Scientist: The target is a bacterial response regulatory domain-containing protein, with the sequence MSDTSSIRILTVDDHKMFREGLAMVLATQPDMDLVAQATNGREAIQQFRQHRPDITLMDLQMPEMNGLQAMVAIRKEFPDAKIIILTTYESDVGDALKLGARAYLLKTQLDKELLGTIRAVQAGPGS

The starting minibinder is GKRELMRRVARIARENGASEEDVEIILIMGRVMYAILSSLPEAEAERRTVAFVRERIRRVLHN

Predicted structure:
């Protein structure tokens, strides 16, 4: 019952503190369910295949395979994947949106934007 | 207020051995939690934000 109404979320970030913080934040929201976590781009692809999340929160700055590369790989296999890029720096916005991210959030703006963006992306282009 | 709360959050993190990178992440997550709690009286929102931060530190830095 709750599973059919919950937004199923994968989080991808190489920092344990950030992953744990996101897990707790999402746990405060009854319409959201953290179904998987990944610590790098290759793991993100594996976890996406396995769990088929509704929303993927993808950190951009990761070693080896960055978040853009991971997103491209996921979207090649799953064209409808809904990926929200999280990053510290504004300089990456254009590339993320060109490559198909559904949204782009600065980590410094998560207090204002995170939950609403997840819900908006899940709902789709409602206009 | 929120500014003083964030200084307290940073101090707690540093006193518990958080790296400066972790301190910045803790501040981001503390601000998110505080915003979620914005419907509560200010003192209660602050108290719960500090509790959230201490628990994150415990789980991450103490395994």
């Amino acid at each position: 019952m709750s599973d059919t109404s919950s937004i199923r979320i994968l989080t991808v970030d190489d920092h344990k503190m950030f992953r744990e913080g996101l897990a707790m934040v999402l746990a405060t929201q009854p319409d959201m369910d953290l179904v998987a976590q990944a610590t790098n781009g290759r793991e993100a692809i594996q976890q996406f295949r396995q769990h088929r999340p509704d929303i993927t929160l993808m950190d951009l700055q990761m070693p080896e395979m960055n978040g853009l590369q991971a997103m491209v790989a996921i979207r090649k296999e799953f064209p409808d994947a809904k990926i929200i890029i999280l990053t510290t720096y504004e300089s990456d916005v254009g590339d993320a949106l060109k490559l198909g991210a559904r949204a782009y959030l600065l980590k410094t703006q998560l207090d204002k934007e995170l939950l609403g963006t997840i819900r908006a992306v899940q709902a789709g282009p409602g206009s | 207020g929120k500014r003083e709360l964030m200084r307290r959050v940073a101090r707690i993190a540093r006193e518990n051995g958080a790296s400066e990178e972790d301190v910045e992440i803790i501040l981001i997550m503390g601000r998110v939690m505080y915003a979620i709690l914005s419907s509560l009286p200010e003192a209660e929102a602050e108290r719960r934000t500090v509790a959230f931060v201490r628990e994150r530190i415990r789980r991450v830095l103490h395994n």

All structures and binding effects here are predicted, not measured, and could be mistaken.

How would you classify the effect of V32A on affinity: enhancing, neutral or detrimental?

Colleague: Strongly detrimental, by prediction. Val32, in the binder's second helix, rests against the target's Val25, Leu110 and Asp111. Alanine reaches only Asp111, and small gains nearby don't compensate. Valine's branched side chain probably fills a hydrophobic space that a methyl group cannot.

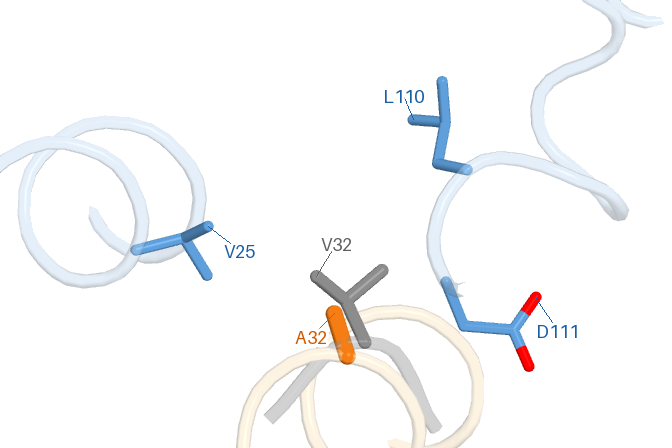
V32A beside the target's Val25, Leu110 and Asp111, with the old side chain gray, the new one orange and target residues blue. Throughout, dashed lines are the polar contacts of just the one model drawn; only those that persist from model to model count as bonds in the text.

Scientist: Which direction does affinity move with D22K+V32E?

Colleague: Sharply downward in the prediction, with no reliable bound structure. In the parent sequence, Asp22 touches the target's Met17. Both edits alter charge, and glutamate at 32 would sit among hydrophobic side chains and near the target's acidic Asp111. That looks costly, but either edit could be responsible.

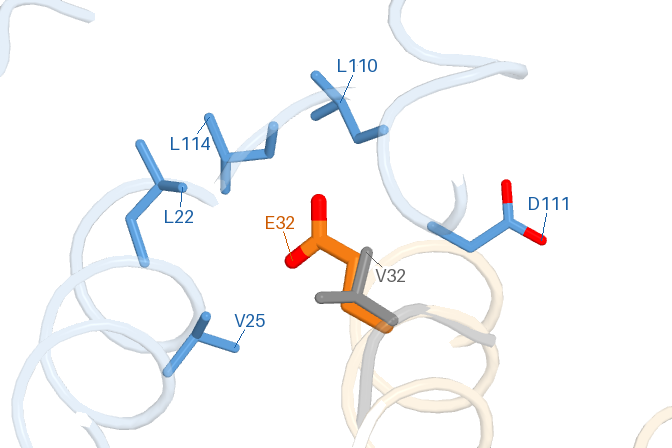
V32E, overlaid on the parent's pose, with the target's Leu22, Val25, Leu110, Asp111 and Leu114.

Scientist: Briefly, E21L+I26W and binding?

Colleague: Predicted binding suffers badly. Leu21 still touches the target's His15 but loses glutamate's hydrogen bond to it. Trp26 extends beyond the target's Met17 to Gly21 and Met24. The salt bridge to the target's Asp111 also passes from the binder's Lys2 to Arg31. The lost hydrogen bond or the added bulk could be the cause.

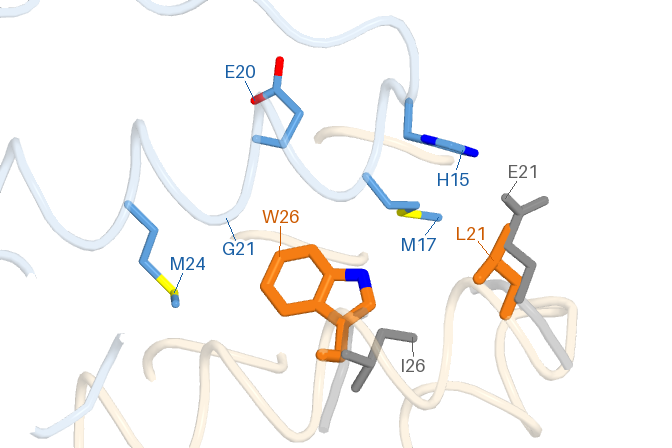
E21L+I26W with the target's His15, Met17, Glu20, Gly21 and Met24.

Scientist: If we introduce F52Y, should we expect the binder to improve?

Colleague: No, expect no meaningful change. Phe52, in the third helix, lies against the target's Met24. Tyrosine keeps that contact and hydrogen-bonds to the backbone of the target's Gly21, perhaps only repaying the cost of taking its hydroxyl out of water. Phe52 stays.

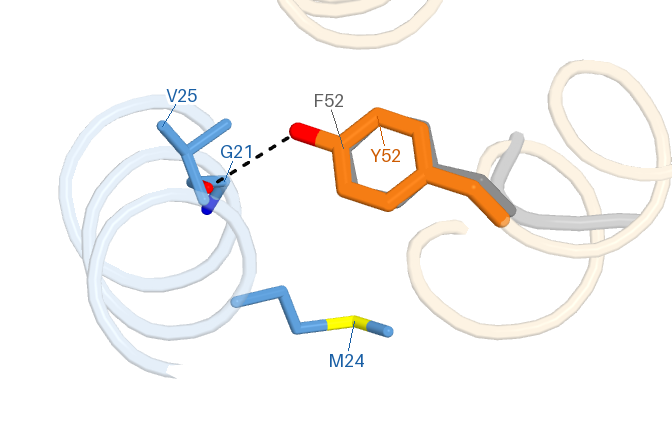
F52Y with the target's Gly21, Met24 and Val25.

Scientist: Good or bad for binding: R31M?

Colleague: Very bad, as modelled. Arg31 lies against the target's Asp111, and with methionine no trustworthy pose emerges. A positive charge beside that acid may matter, even though the parent shows no salt bridge between them.

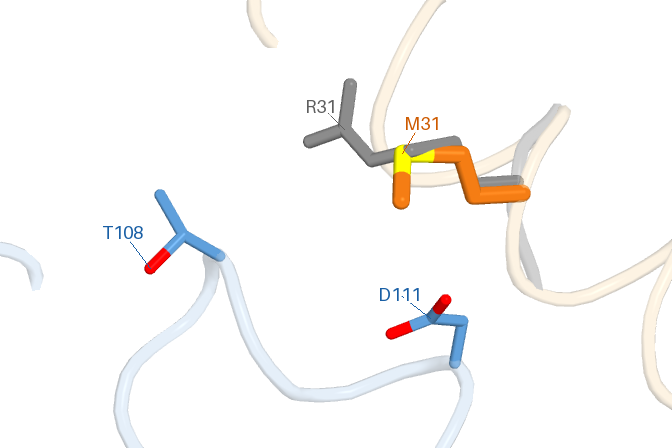
R31M with the target's Thr108 and Asp111.

Scientist: Is V32K enhancing, neutral or detrimental?

Colleague: Predicted to be severely detrimental, and the binder cannot be placed with confidence. Lysine might seem a partner for the target's Asp111, but it replaces valine's packing against Val25 and Leu110. With the alanine result, this suggests position 32 needs nonpolar bulk.

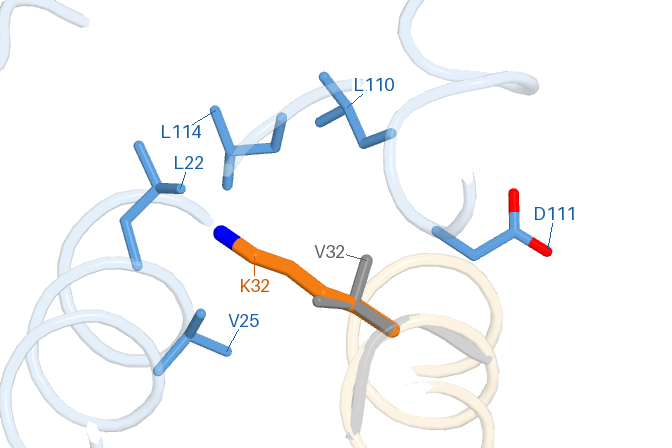
V32K, overlaid on the parent's pose, with the target's Leu22, Val25, Leu110, Asp111 and Leu114.

Scientist: Which way does affinity go with D22N+I26T?

Colleague: Downward, by prediction. Both positions meet the target's Met17. Asn22 holds that contact, but the smaller, more polar Thr26 only grazes it, and the binder's Ala35 leaves Asp111. Poorer cover for the methionine is plausible, though the removed charge could contribute.

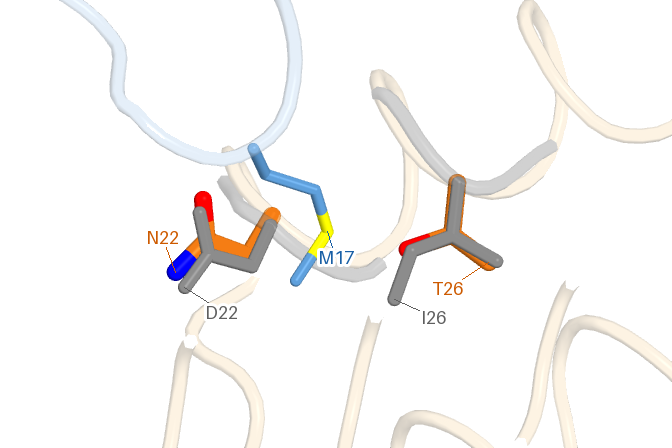
D22N+I26T with the target's Met17.

Scientist: In brief, what does K2R+F52W do to binding?

Colleague: It impairs predicted binding. Arg2, in the first helix, preserves lysine's salt bridge to the target's Asp111. Trp52 adds the target's Gly21 to its Met24 contact, but the binder's Asp22, Ala35 and Arg56 lose packing. The larger ring may displace the binder, although this step alone cannot show that.

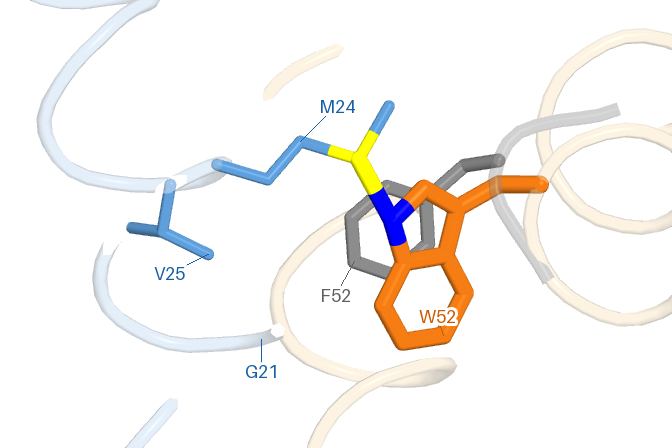
F52W with the target's Gly21, Met24 and Val25.

Scientist: Should we expect an improvement from F52Y+V60W?

Colleague: No, expect a steep decline. Tyr52 behaves as it does alone, where it is neutral, so suspicion falls on Trp60. Val60, in the third helix, fits against the target's Lys16, Met17 and Glu20, while tryptophan keeps only Met17. The binder's Glu21 also loses its hydrogen bond to His15. The ring is probably too large here.

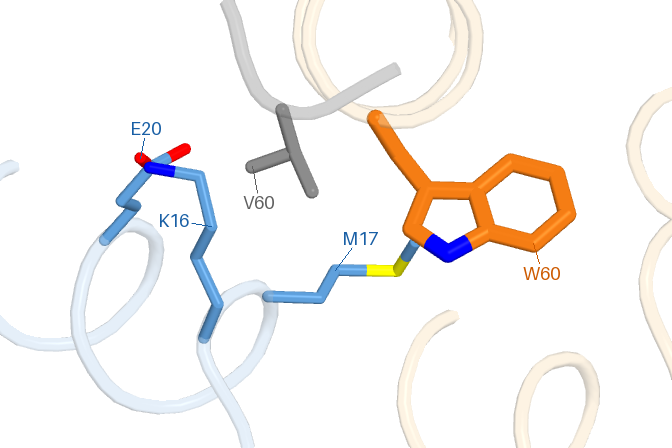
V60W with the target's Lys16, Met17 and Glu20.

Scientist: Is M29F good or bad for binding?

Colleague: Good, by prediction, and it becomes the parent sequence. Met29, midway along the second helix, contacts the target's Phe18, Gly21 and Leu22. Phenylalanine keeps these and reaches Val25, while the binder's Ile28 gains Leu110. Its Met33 and Arg56 give up some packing, but the ring seems to fill this hydrophobic patch more fully.

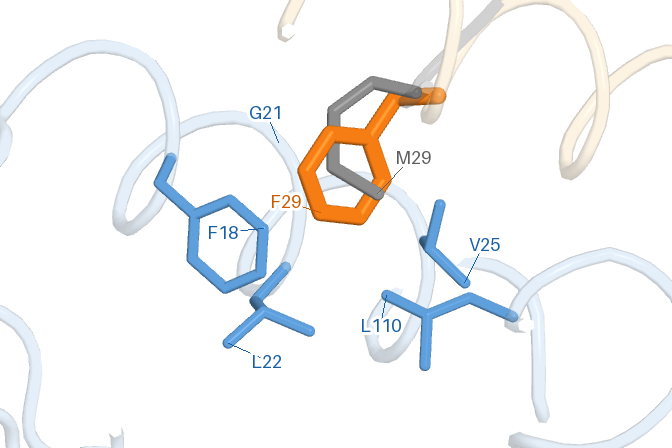
M29F with the target's Phe18, Gly21, Leu22, Val25 and Leu110.

Scientist: How would you classify F29Q?

Colleague: As highly detrimental in the prediction, which yields no dependable complex. Glutamine would put a polar amide where the ring meets the target's Phe18, Leu22 and Val25. It resembles methionine in size, so polarity is the likely problem.

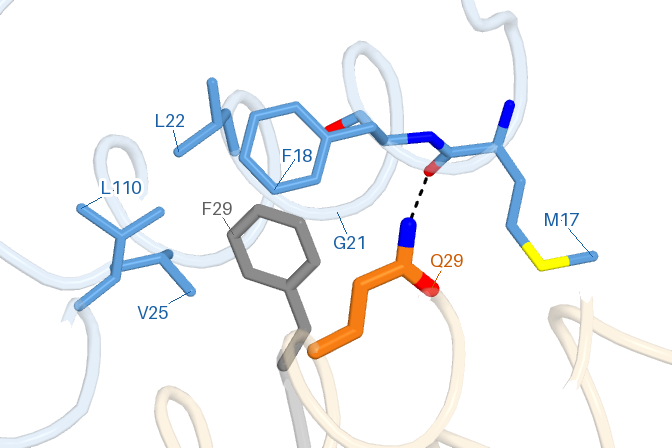
F29Q with the target's Met17, Phe18, Gly21, Leu22, Val25 and Leu110.

Scientist: Where does affinity move with F29M+R56L?

Colleague: Far upward, as computed, making this the parent sequence. Met29 returns to its earlier contacts, and the binder's Met33 regains Val25. In the third helix, Arg56 has a salt bridge to the target's Glu20 and a hydrogen bond to Met17's backbone. Leucine gives up both and nestles against Met17, Glu20, Gly21 and Met24.

This design differs from the start only by R56L and is predicted to be far better than that too, which isolates leucine's benefit. Covering the methionines with a compact nonpolar group apparently outweighs the polar bonds.

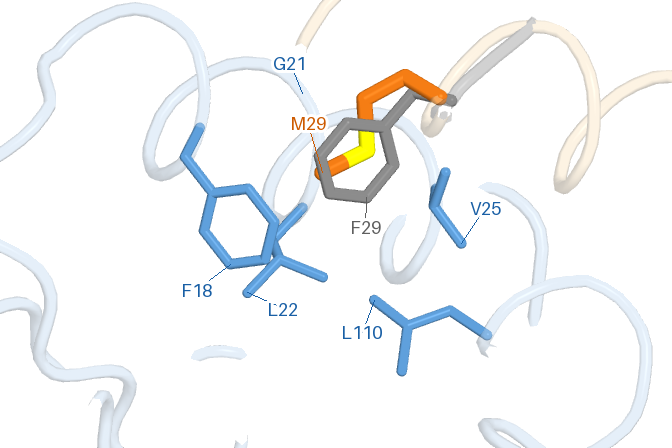
F29M with the target's Phe18, Gly21, Leu22, Val25 and Leu110.

Scientist: Briefly, I26R and binding?

Colleague: A large predicted loss. Arginine still touches the target's Met17, but the binder's Leu61 loses that residue and its Arg59 loses the salt bridge to Glu20. A long, charged side chain here may unsettle the neighboring third helix.

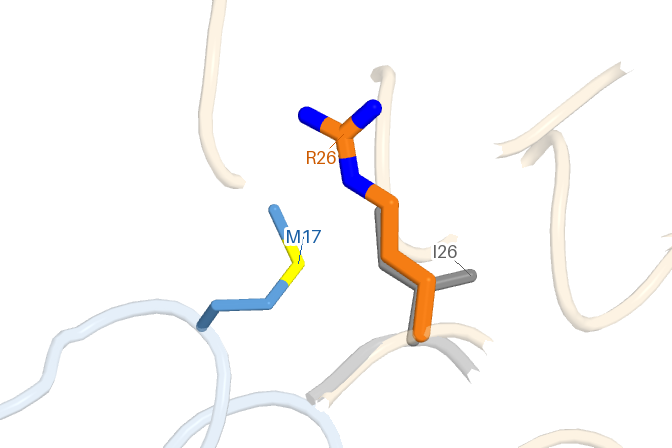
I26R with the target's Met17.

Scientist: If we introduce I36K+L56A, should the binder improve?

Colleague: No, expect a major decline. Ile36, late in the second helix, touches the target's Leu115, whereas lysine meets Thr28 instead. Ala56 retains only Met24 from leucine's contacts. Both edits remove hydrophobic packing, and their shares cannot be separated.

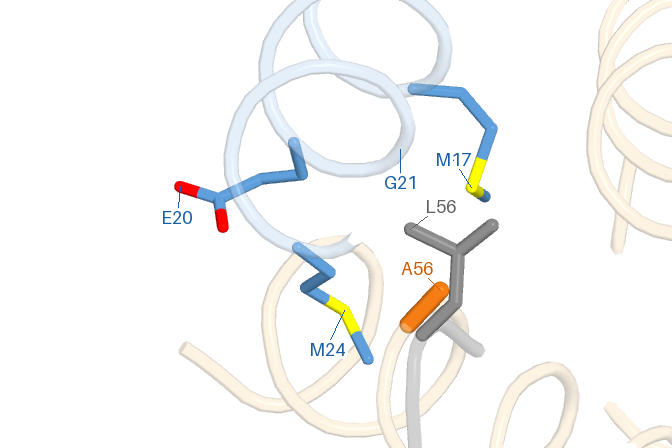
L56A with the target's Met17, Glu20, Gly21 and Met24.

Scientist: Good or bad: I36L?

Colleague: Neither, by prediction. Leucine keeps the contact with the target's Leu115, though the binder's Met33 slips off Val25. These similar side chains seem interchangeable here, and Ile36 stays.

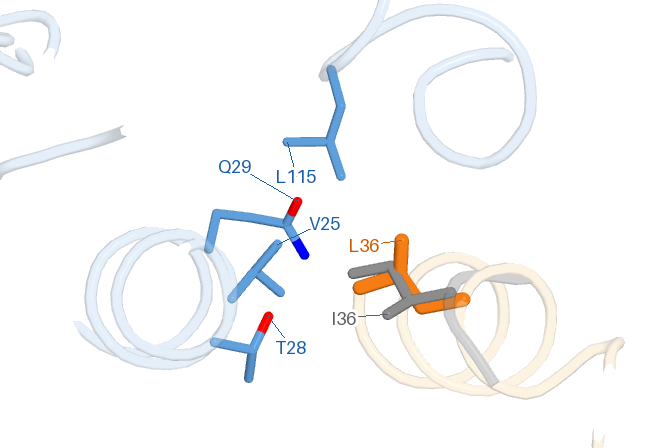
I36L with the target's Val25, Thr28, Gln29 and Leu115.

Scientist: Is K2R alone enhancing, neutral or detrimental?

Colleague: Predicted neutral, so Lys2 stays. Either positive side chain forms the salt bridge to the target's Asp111. That points toward tryptophan as the trouble in K2R+F52W, although the parent differs.

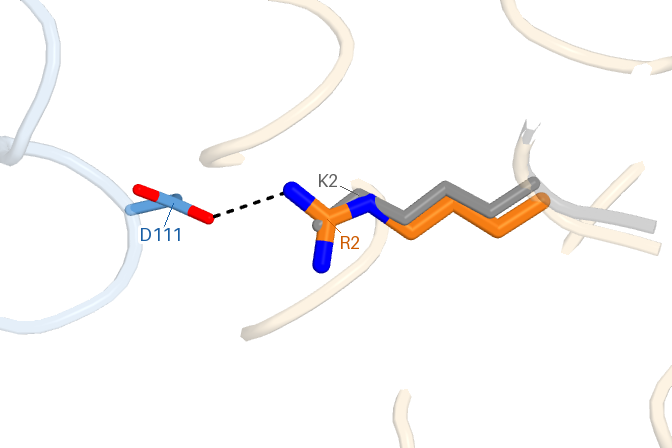
K2R with the target's Asp111.

Scientist: Which direction does affinity take with I28F?

Colleague: Downward, as modelled. Ile28, in the second helix, leans on Lys107 in a target loop. Phenylalanine keeps that and adds Thr108, so the contacts don't explain the decline.

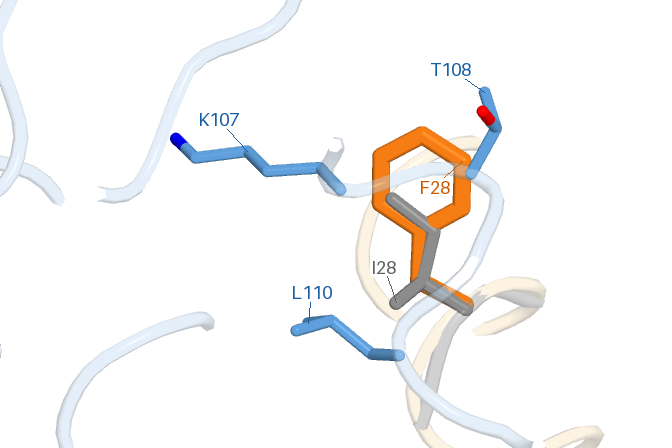
I28F with the target's Lys107, Thr108 and Leu110.

Scientist: In short, L56F+L61P and binding?

Colleague: Predicted binding weakens. Phe56 meets the same target residues as leucine. Pro61, near the binder's end, loses Leu61's contact with the target's Met17 and merely brushes Lys16. Proline may disturb the last helical turn, but the ring could also fit less well.

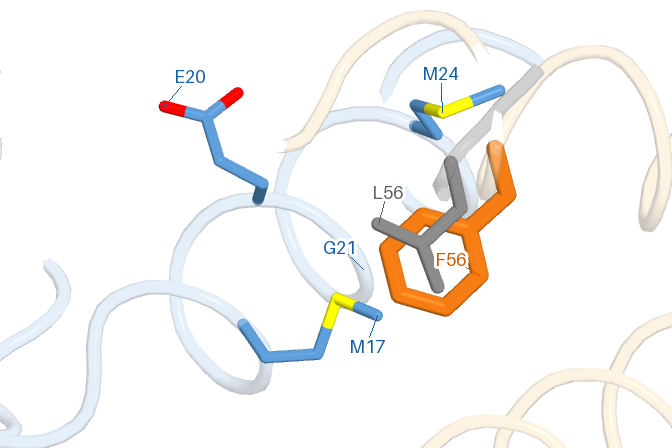
L56F with the target's Met17, Glu20, Gly21 and Met24.

Scientist: Should we expect I36V to improve the binder?

Colleague: No, expect little change, so Ile36 remains. The shorter valine only skims the target's Thr28, Gln29 and Leu115, while the binder's Met33 picks up Thr28. Close packing at this edge seems dispensable.

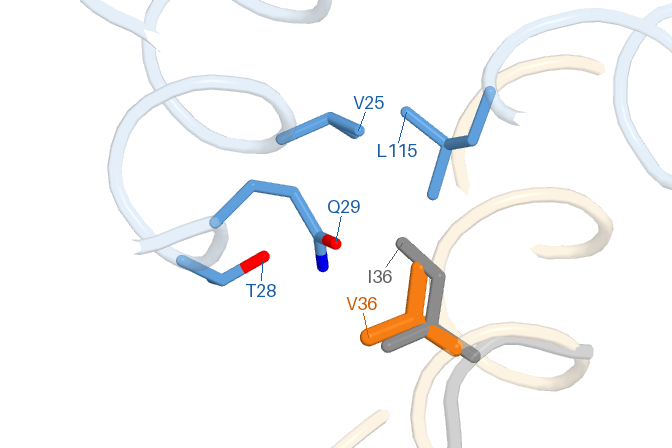
I36V with the target's Val25, Thr28, Gln29 and Leu115.

Scientist: Which design comes out best overall?

Colleague: The starting sequence with R56L alone, which has a confidently modelled interface and far better predicted binding than the start: GKRELMRRVARIARENGASEEDVEIILIMGRVMYAILSSLPEAEAERRTVAFVRELIRRVLHN

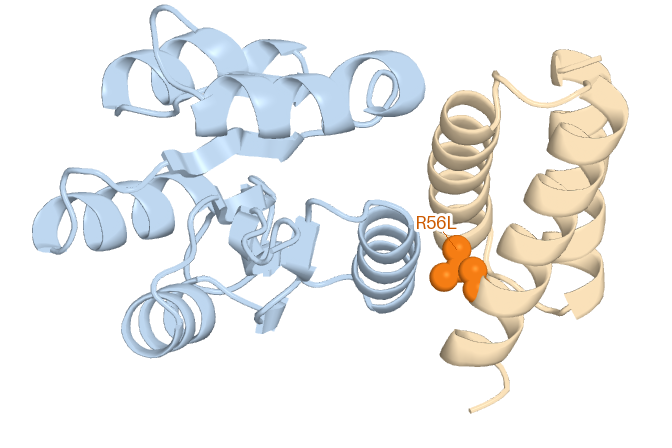
The final complex, with the target pale blue, the binder pale orange and the changed side chain, Leu56, as orange spheres.

Scientist: What does this target want from a binder?

Colleague: The predictions favor well-fitted nonpolar side chains along the target helix carrying Met17, Phe18, Gly21, Met24 and Val25. On the binder, that means leucine at 56, valine at 32 and 60, isoleucine at 26, and phenylalanine or tyrosine at 52. Position 29 takes methionine or phenylalanine. The ring is favored with Arg56 but untested with Leu56. Position 36 accepts isoleucine, leucine or valine.

Around that core, the favored designs keep Lys2 or Arg2, along with Arg31, near the target's Asp111. They also pair Arg59 with its Glu20 and Glu21 with its His15.

The predictions disfavor charge at 26 or 32, a polar amide at 29, shrinking Val32 and replacing Arg31 with methionine. Extra bulk also calls for caution: phenylalanine at 28, and every variant with an added tryptophan, is predicted to bind less well, even where the ring reaches more of the target.